Q: The target is an oxidoreductase from Endozoicomonas, possibly a single domain of it: MQLDTITLPDDLLWINEFDWNPVEQSTERTLTGALLVQEQSLKFGRPIELSGGAEAGWVSRSTVVNLLALSQIANKVMTLTLPDLRTYSVIFDRQSGKPVEAQQVIPFAYPDDDHHYSLTIRLLTVATA

The starting design is a 70-residue minibinder: MSEKEKERIRKDIENFVKRFEKAESEKEQYAIMYEYAKYALPLSDEEFEFFMDAHDEEMKKAEERKKARQ

Predicted complex (target, then binder):
Amino acid sequence: MQLDTITLPDDLLWINEFDWNPVEQSTERTLTGALLVQEQSLKFGRPIELSGGAEAGWVSRSTVVNLLALSQIANKVMTLTLPDLRTYSVIFDRQSGKPVEAQQVIPFAYPDDDHHYSLTIRLLTVATA
Amino acid sequence: MSEKEKERIRKDIENFVKRFEKAESEKEQYAIMYEYAKYALPLSDEEFEFFMDAHDEEMKKAEERKKARQ
């Protein structure tokens, strides 16, 4: 899996893949109390939350820092390539939570010098530039 | 960590965020990203956890600045 130039583990899962409703509905009431309903099909702005939970999708500190740095660039359109080769043009989602969350995973003292982090990345789909 | 060390990290991150905001090219953006990594990778585990928290706080401030301009 790849986000722009950053390689991500393939066991980082798209946990909200089936939660998206592509038909947006708005409702309002008129001055007489009638209900107005509008629906539109959404092509973009689909949320993509990538997470491995506590036990999968572990990354190095280097990967965490690269994601944090990338997240500081406003309105940067990136390419997400999933393990099944689906591709999306995306930006970081800053509205549903933090765009990048990482927690150090040290369940045991190991002689390994790699720092392992569990990871959550929040993205939104956009039109291809 | 002392409050002096925490304040140093907050100030350094604030400066990085401002440099990212001013960057006009991908070349400048990647150069700043490289410097950000050089800053953060050698931190102790305690310093790095604080760095991540301070990064989040600074990103919230940056978002509030954008809303205030609207």

How does it sit on the target?

A: Its three helices meet the target helix running from Arg61 to Gln72. Binder Asp45 forms a salt bridge with target Arg61, while binder Phe20, Met33, Tyr36 and Phe48 cover a largely nonpolar strip including target Val65, Leu68, Ala69 and Ile73. Plausible as they may be, all the structures and binding effects here are predictions, not measurements.

Q: What does Tyr36His do? That binder tyrosine lies against target Leu68, Ala69 and Gln72, hydrogen-bonding to Gln72.

A: It is predicted to impair binding severely, so the starting design stays. No reliable bound arrangement emerges; perhaps the smaller, more polar ring covers this patch poorly.

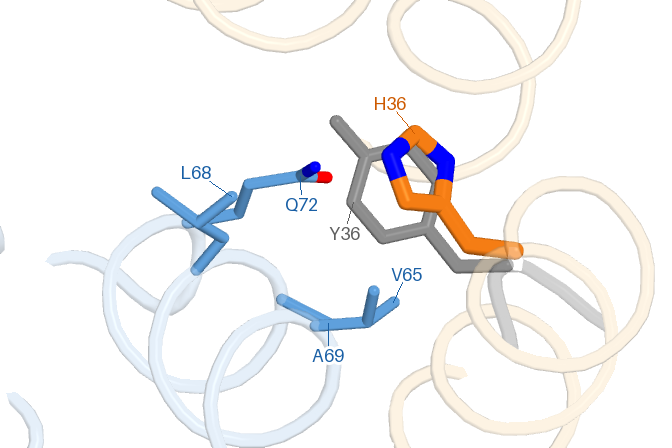
Tyr36His near target Val65, Leu68, Ala69 and Gln72, with the old side chain gray, the new one orange and target residues blue. Dashes in these pictures mark polar contacts in a single prediction; some don't hold up in repeat predictions, and the text doesn't count them.

Q: And Gln29His, where helix 2 rests on target Ile73?

A: This mutation is predicted to improve binding and is carried forward. Histidine still meets Ile73, possibly fitting it better with a flat ring. Binder Ala40 gains a backbone hydrogen bond to target Arg61, while binder His55 loses its bond to target Ser71.

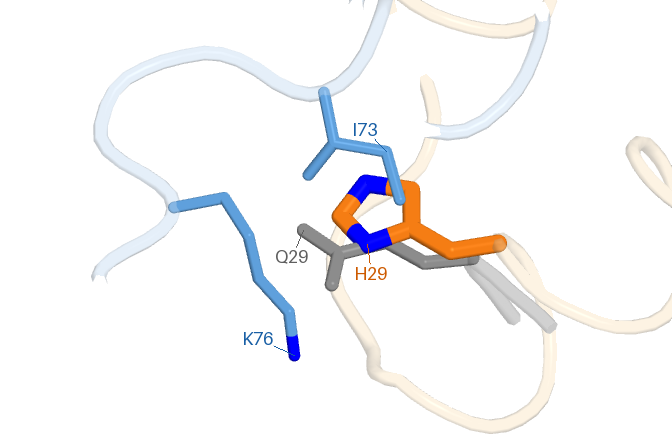
Gln29His beside target Ile73 and Lys76.

Q: What about Asn15Arg, at a helix 1 position with no lasting target contact?

A: Compared with the best design so far, predicted binding is essentially unchanged, and the mutant is set aside. Arginine finds no partner either, though binder Asp56 loses its salt bridge to target Lys98.

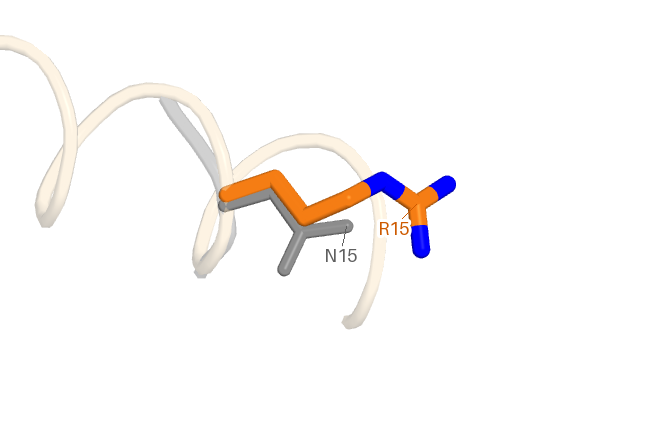
Asn15Arg, with no target residue close enough to show.

Q: In helix 3, His55 touches target Leu68 and hydrogen-bonds to Gln72. How does His55Asp fare?

A: It is predicted to diminish binding sharply and is dropped. Aspartate keeps both partners, but binder Tyr36 loses its Leu68 contact and Gln72 hydrogen bond. A charge beside nonpolar Leu68 may be costly in this setting.

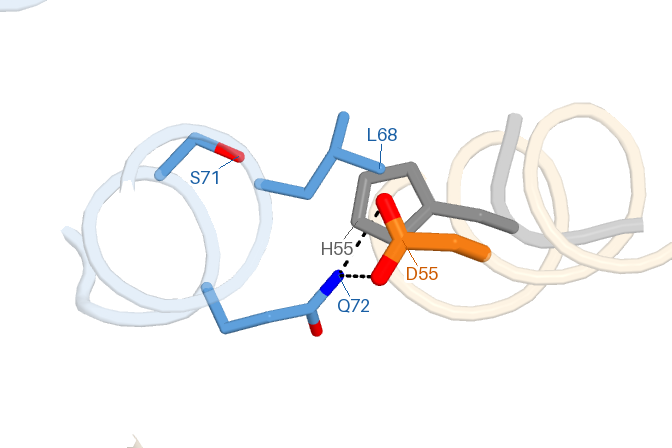
His55Asp with target Leu68, Ser71 and Gln72.

Q: What of Lys22Arg+Asp56Tyr+Lys66Arg? Only Asp56 engages the target, through its salt bridge to Lys98.

A: The trio is predicted to boost binding and becomes the best design so far. Tyr56 lies against target Leu68 and Lys98 and hydrogen-bonds to the Val100 backbone. Binder Met59 gains target Pro99, while binder Tyr36 lets go of Leu68 and Gln72. Neither arginine makes a lasting contact, so the tyrosine is a plausible contributor, but its effect is not isolated.

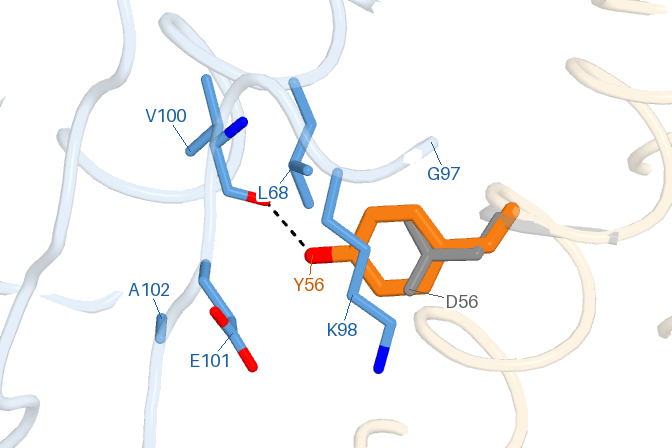
Asp56Tyr among target Leu68, Lys98 and Val100.

Q: And Val17Leu+Glu26Leu+Tyr30Ala? Val17 grazes target Gln72, while Glu26 forms a salt bridge with target Lys76, which Tyr30 brushes.

A: Together they are predicted to impair binding greatly, and none is kept. Leu17 settles against Gln72, but the salt bridge disappears and Ala30 is out of reach. Leaving Lys76 unpaired may outweigh the added packing.

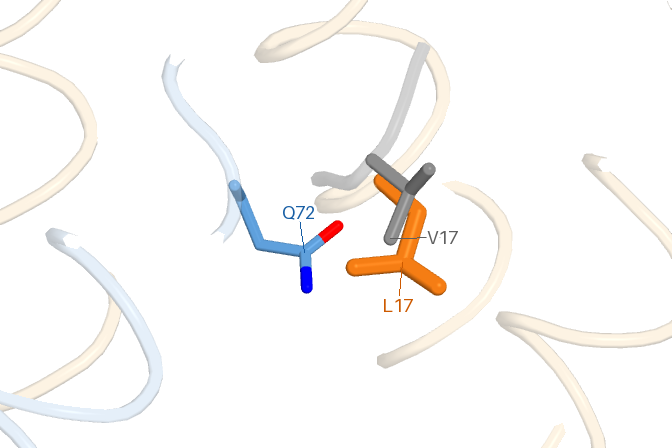
Val17Leu next to target Gln72.

Q: What does His55Asp do with Tyr56 present? The histidine still meets target Leu68 and Gln72.

A: Again it is predicted to diminish binding steeply, so histidine stays. The binder cannot be placed with confidence, leaving no contacts to interpret.

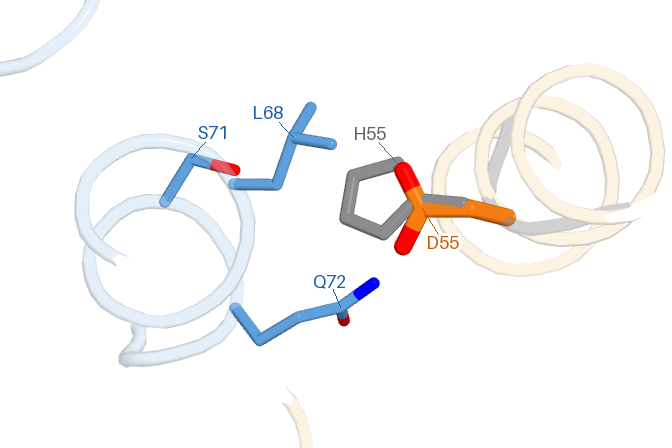
His55Asp overlaid on the earlier pose, by target Leu68, Ser71 and Gln72.

Q: Consider Tyr30Ser+Leu41Lys+Asp45Asn+Phe48Trp. Tyr30 skims target Lys76, and the others surround target Arg61, with Leu41 also touching Ser62, Asp45 bonding to Gln104, and Phe48 covering Val64, Val65 and Tyr117.

A: This set is predicted to impair binding heavily and is discarded. Trp48 keeps the same partners, but Lys41 retains only its backbone hydrogen bond, and Asn45 trades the salt bridge for a hydrogen bond and loses Gln104. Removing a negative charge and adding a positive one near Arg61 probably hurts.

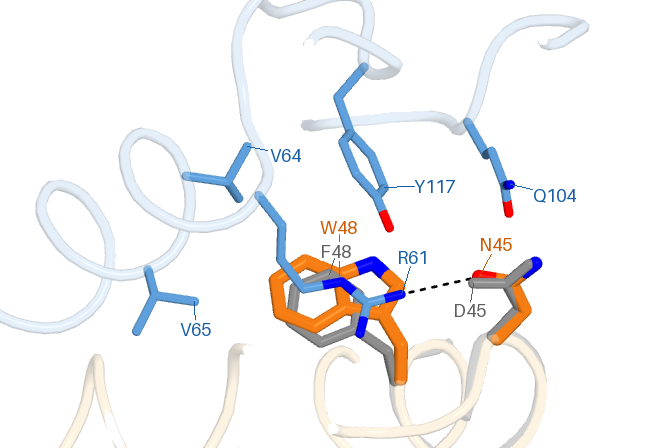
Phe48Trp+Asp45Asn with target Arg61, Val64, Val65, Gln104 and Tyr117.

Q: Tyr36 now rests only on target Ala69. What happens with Tyr36His here?

A: It is predicted to diminish binding, less drastically than before, and is not adopted. His36 touches Leu68 and Ala69, but binder Met33, His55 and Tyr56 each lose an interaction. The tyrosine may help seat its neighbours.

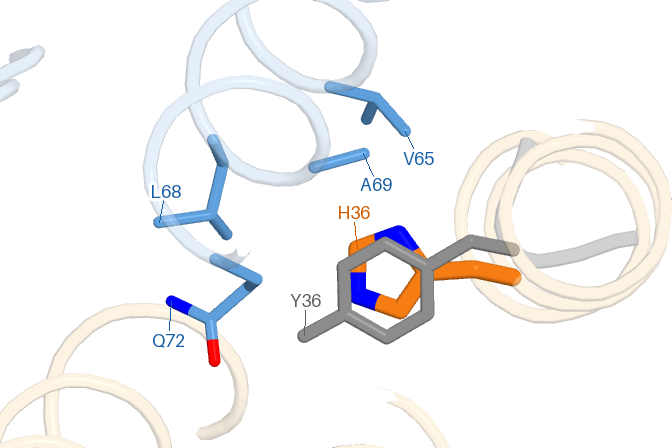
Tyr36His facing target Val65, Leu68, Ala69 and Gln72.

Q: How about Glu26Ser+Met52Val+Tyr56Asn+Met59Gln? On the target, Glu26 pairs with Lys76, Met52 grazes Val64, Leu68 and Ala102, Tyr56 meets Leu68, Lys98 and Val100, and Met59 touches Gln72 and Pro99.

A: These mutations are predicted to impair binding severely and are left behind. No dependable complex results, perhaps because a salt bridge and much nonpolar surface vanish at once.

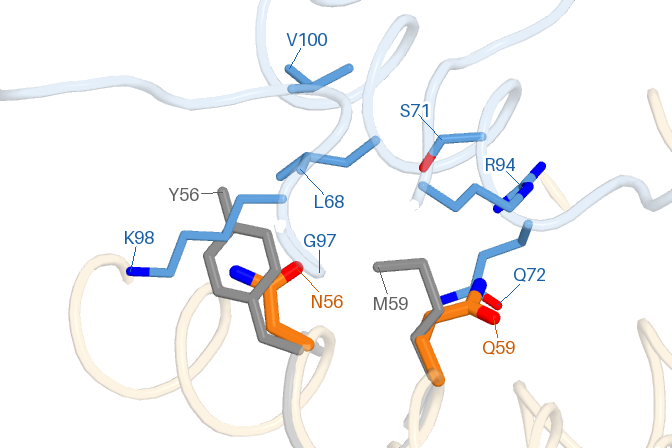
Met59Gln+Tyr56Asn overlaid on the earlier pose, near target Leu68, Gln72 and Lys98.

Q: And Leu41Ala+Pro42Gln+Met59Asn? Leu41 holds target Arg61 and Ser62, Pro42 in the loop brushes Arg61, and Met59 spans target Gln72 and Pro99.

A: The combination is predicted to diminish binding greatly and is rejected. Ala41 hardly reaches Arg61, Gln42 has no stable partner, and Asn59 keeps only Gln72. The shorter side chains at 41 and 59 probably loosen both ends of the interface.

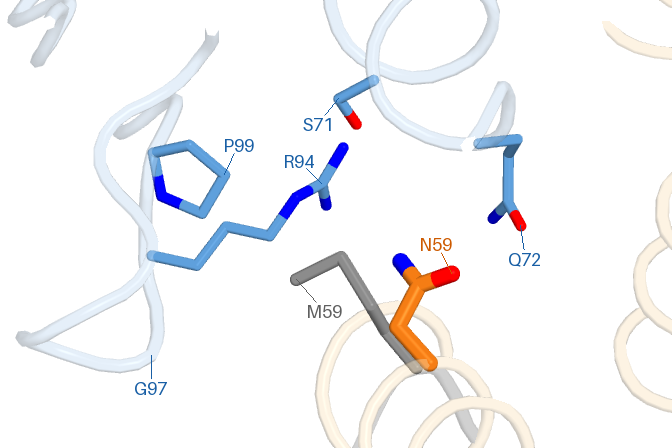
Met59Asn near target Gln72, Arg94 and Pro99.

Q: What about Phe20Leu+Ser44Thr+Glu49Leu? Phe20 covers target Ala69 and Gln72; Ser44 lightly touches target Arg61, and Glu49 skims Gln104 and Tyr117.

A: They are predicted to impair binding strongly, so none stays. Leu20 loses Ala69, while the other two remain marginal. The aromatic ring may matter, but such modest contact changes do not fully explain the drop.

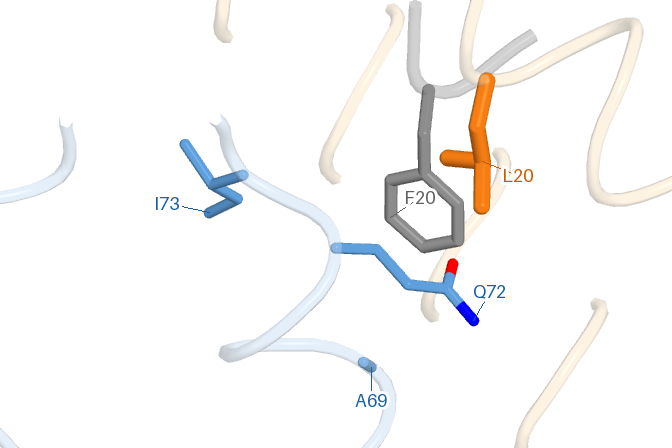
Phe20Leu beside target Ala69, Gln72 and Ile73.

Q: What comes of Lys18Arg+Tyr36His+His55Asp? Lys18 has no target partner, Tyr36 meets target Ala69, and His55 meets Leu68 and Gln72.

A: Binding is predicted to stay about level, although two of these mutations are harmful alone. The mutant is not retained. Arg18 stays unpaired, His36 keeps Ala69, and Asp55 hydrogen-bonds to Gln72. Binder Tyr56 shifts to target Pro99, and binder Asp53 gains a salt bridge to target Lys98, which may compensate.

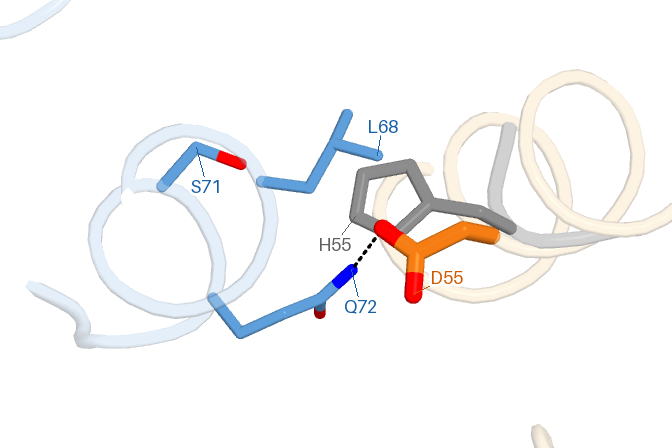
His55Asp alongside target Leu68, Ser71 and Gln72.

Q: And Met33Leu+Leu43Ile+Asp45Tyr? Met33 lies on target Ala69 and Leu70, Leu43 makes a backbone hydrogen bond to target Arg61, and Asp45 engages Arg61 and Gln104.

A: This set is predicted to diminish binding drastically and is dropped. It yields no trustworthy placement. Losing the acidic partner of Arg61 is one possible cause among the three changes.

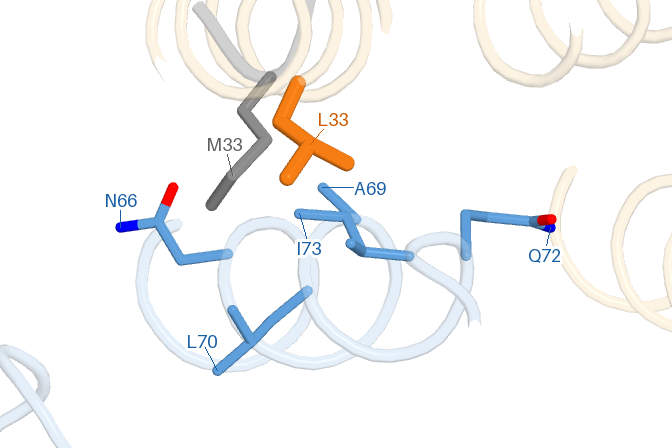
Met33Leu overlaid on the earlier pose, near target Ala69, Leu70 and Ile73.

Q: How does Tyr36His+Ala40Val+Glu49Asp do? On the target, Tyr36 touches Ala69, Ala40 contacts Val65 and Arg61, and Glu49 grazes Gln104 and Tyr117.

A: It is predicted to impair binding and is passed over. His36 keeps Ala69 and Val40 keeps Val65, but the backbone bond from position 40 to Arg61 goes, and binder Phe48 loses Val65. Branched valine may crowd this spot, though Tyr36His alone could explain the decline.

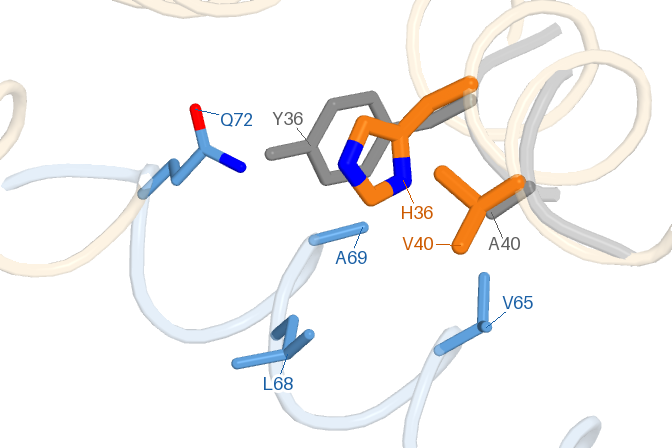
Tyr36His+Ala40Val with target Val65, Leu68, Ala69 and Gln72.

Q: Take His29Met+Ala37Tyr+Tyr56Phe+Met59His. His29 rests on target Ile73, Ala37 skims target Val65 and Asn66, Tyr56 bonds to the Val100 backbone, and Met59 touches Gln72 and Pro99.

A: Jointly they are predicted to diminish binding sharply, and none is kept. Tyr37 gains packing on target Ser62, Val65 and Asn66, but Met29 leaves Ile73, His59 loses Pro99, and Phe56, though well surrounded, lacks the hydrogen-bonding hydroxyl. The added bulk apparently cannot replace those interactions.

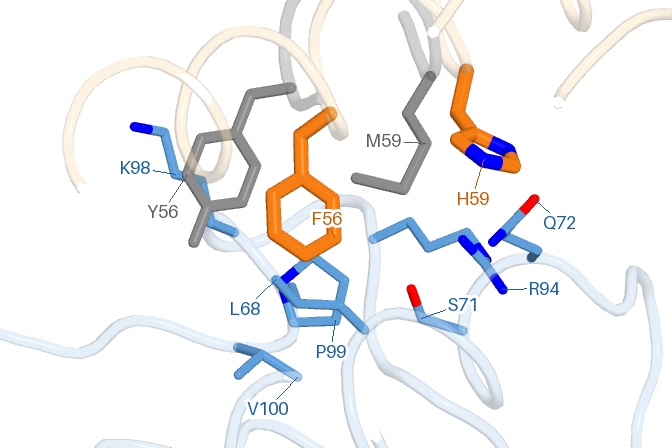
Tyr56Phe+Met59His among target Leu68, Gln72, Lys98, Pro99 and Val100.

Q: What about Glu5Val, at a helix 1 site outside the interface?

A: Predicted binding hardly moves, so glutamate stays. Valine makes no lasting contact either, which probably explains this, although binder Arg66 now touches target Ala74.

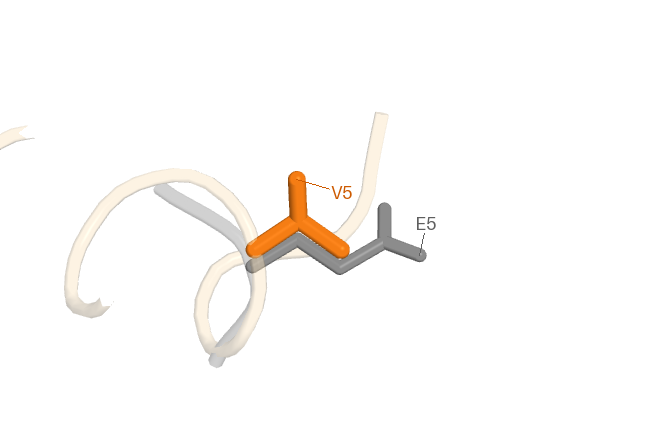
Glu5Val, with no target residue near enough to draw.

Q: And Met59Lys, replacing the methionine against target Gln72 and Pro99?

A: This single mutation is predicted to impair binding severely and is discarded. Lysine hydrogen-bonds to the Gln72 backbone but gives up the packing and brings a positive charge near target Arg94. Repulsion and lost packing probably both contribute.

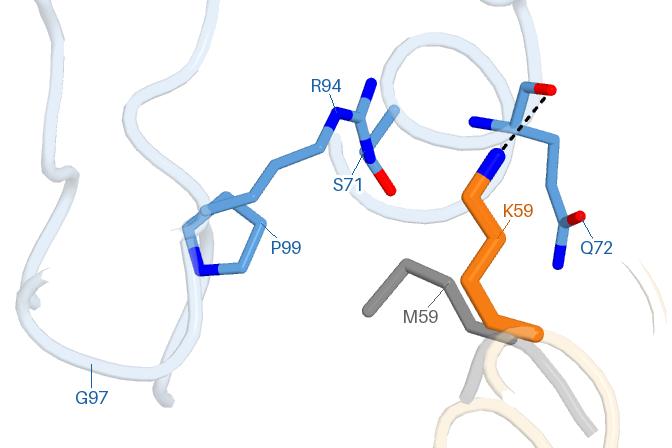
Met59Lys beside target Gln72, Arg94 and Pro99.

Q: What does Phe16Ile+His55Asp+Glu63Asp+Glu64Ala do? Only His55 steadily touches the target, at Leu68 and Gln72.

A: It is predicted to improve binding and is adopted. Asp55 hydrogen-bonds to Gln72 and Asp63 forms a salt bridge with target Arg94, while binder Ile16 and Ala64 have no lasting contacts. Binder Val17 and Tyr36 gain packing, though Tyr56 loses target Leu68 and its Val100 bond. The new charge pair may help, but no mutation can be credited alone.

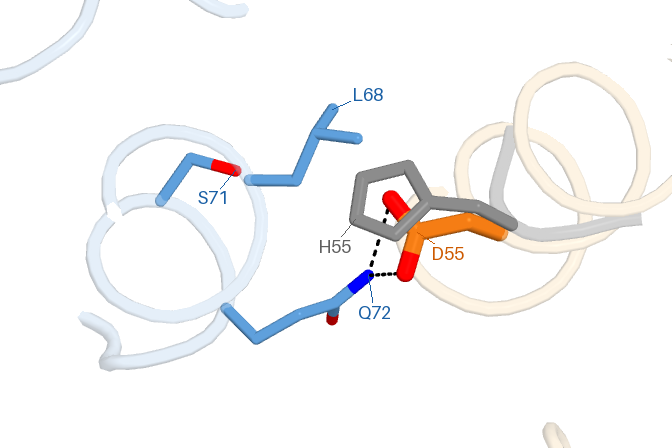
His55Asp near target Leu68, Ser71 and Gln72.

Q: Which design is best overall?

A: The one carrying Phe16Ile+Lys22Arg+Gln29His+His55Asp+Asp56Tyr+Glu63Asp+Glu64Ala+Lys66Arg. These mutations are predicted to boost binding greatly over the start, with a confidently modelled interface. Its sequence is: MSEKEKERIRKDIENIVKRFERAESEKEHYAIMYEYAKYALPLSDEEFEFFMDADYEEMKKADARRKARQ

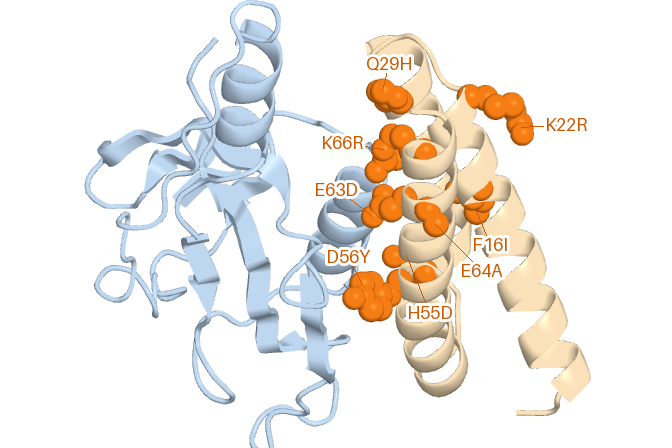
The final complex, target pale blue and binder pale orange, with side chains that differ from the start as orange spheres.

Q: What does this target want from a binder?

A: The predictions favor nonpolar and aromatic cover for the target helix, from binder Phe20, Met33, Tyr36, Leu41 and Phe48, with a small Ala40 and with His29 against target Ile73. Binder Tyr56 and Met59 extend that cover to the target loop around Pro99. Around the edges, they favor acidic side chains facing the target's positive charges: binder Glu26 with Lys76, Asp45 with Arg61, Asp53 with Lys98 and Asp63 with Arg94. Backbone hydrogen bonds from binder positions 40, 41 and 43 also hold Arg61.

They disfavor lysine at binder position 59, histidine alone at 36, and combinations that strip away salt bridges or shrink the packing residues, although grouped mutations leave individual roles uncertain. Aspartate at binder position 55 depends on its company: alone it is predicted to impair binding greatly, and both designs that tolerate it also pair binder Asp53 with target Lys98.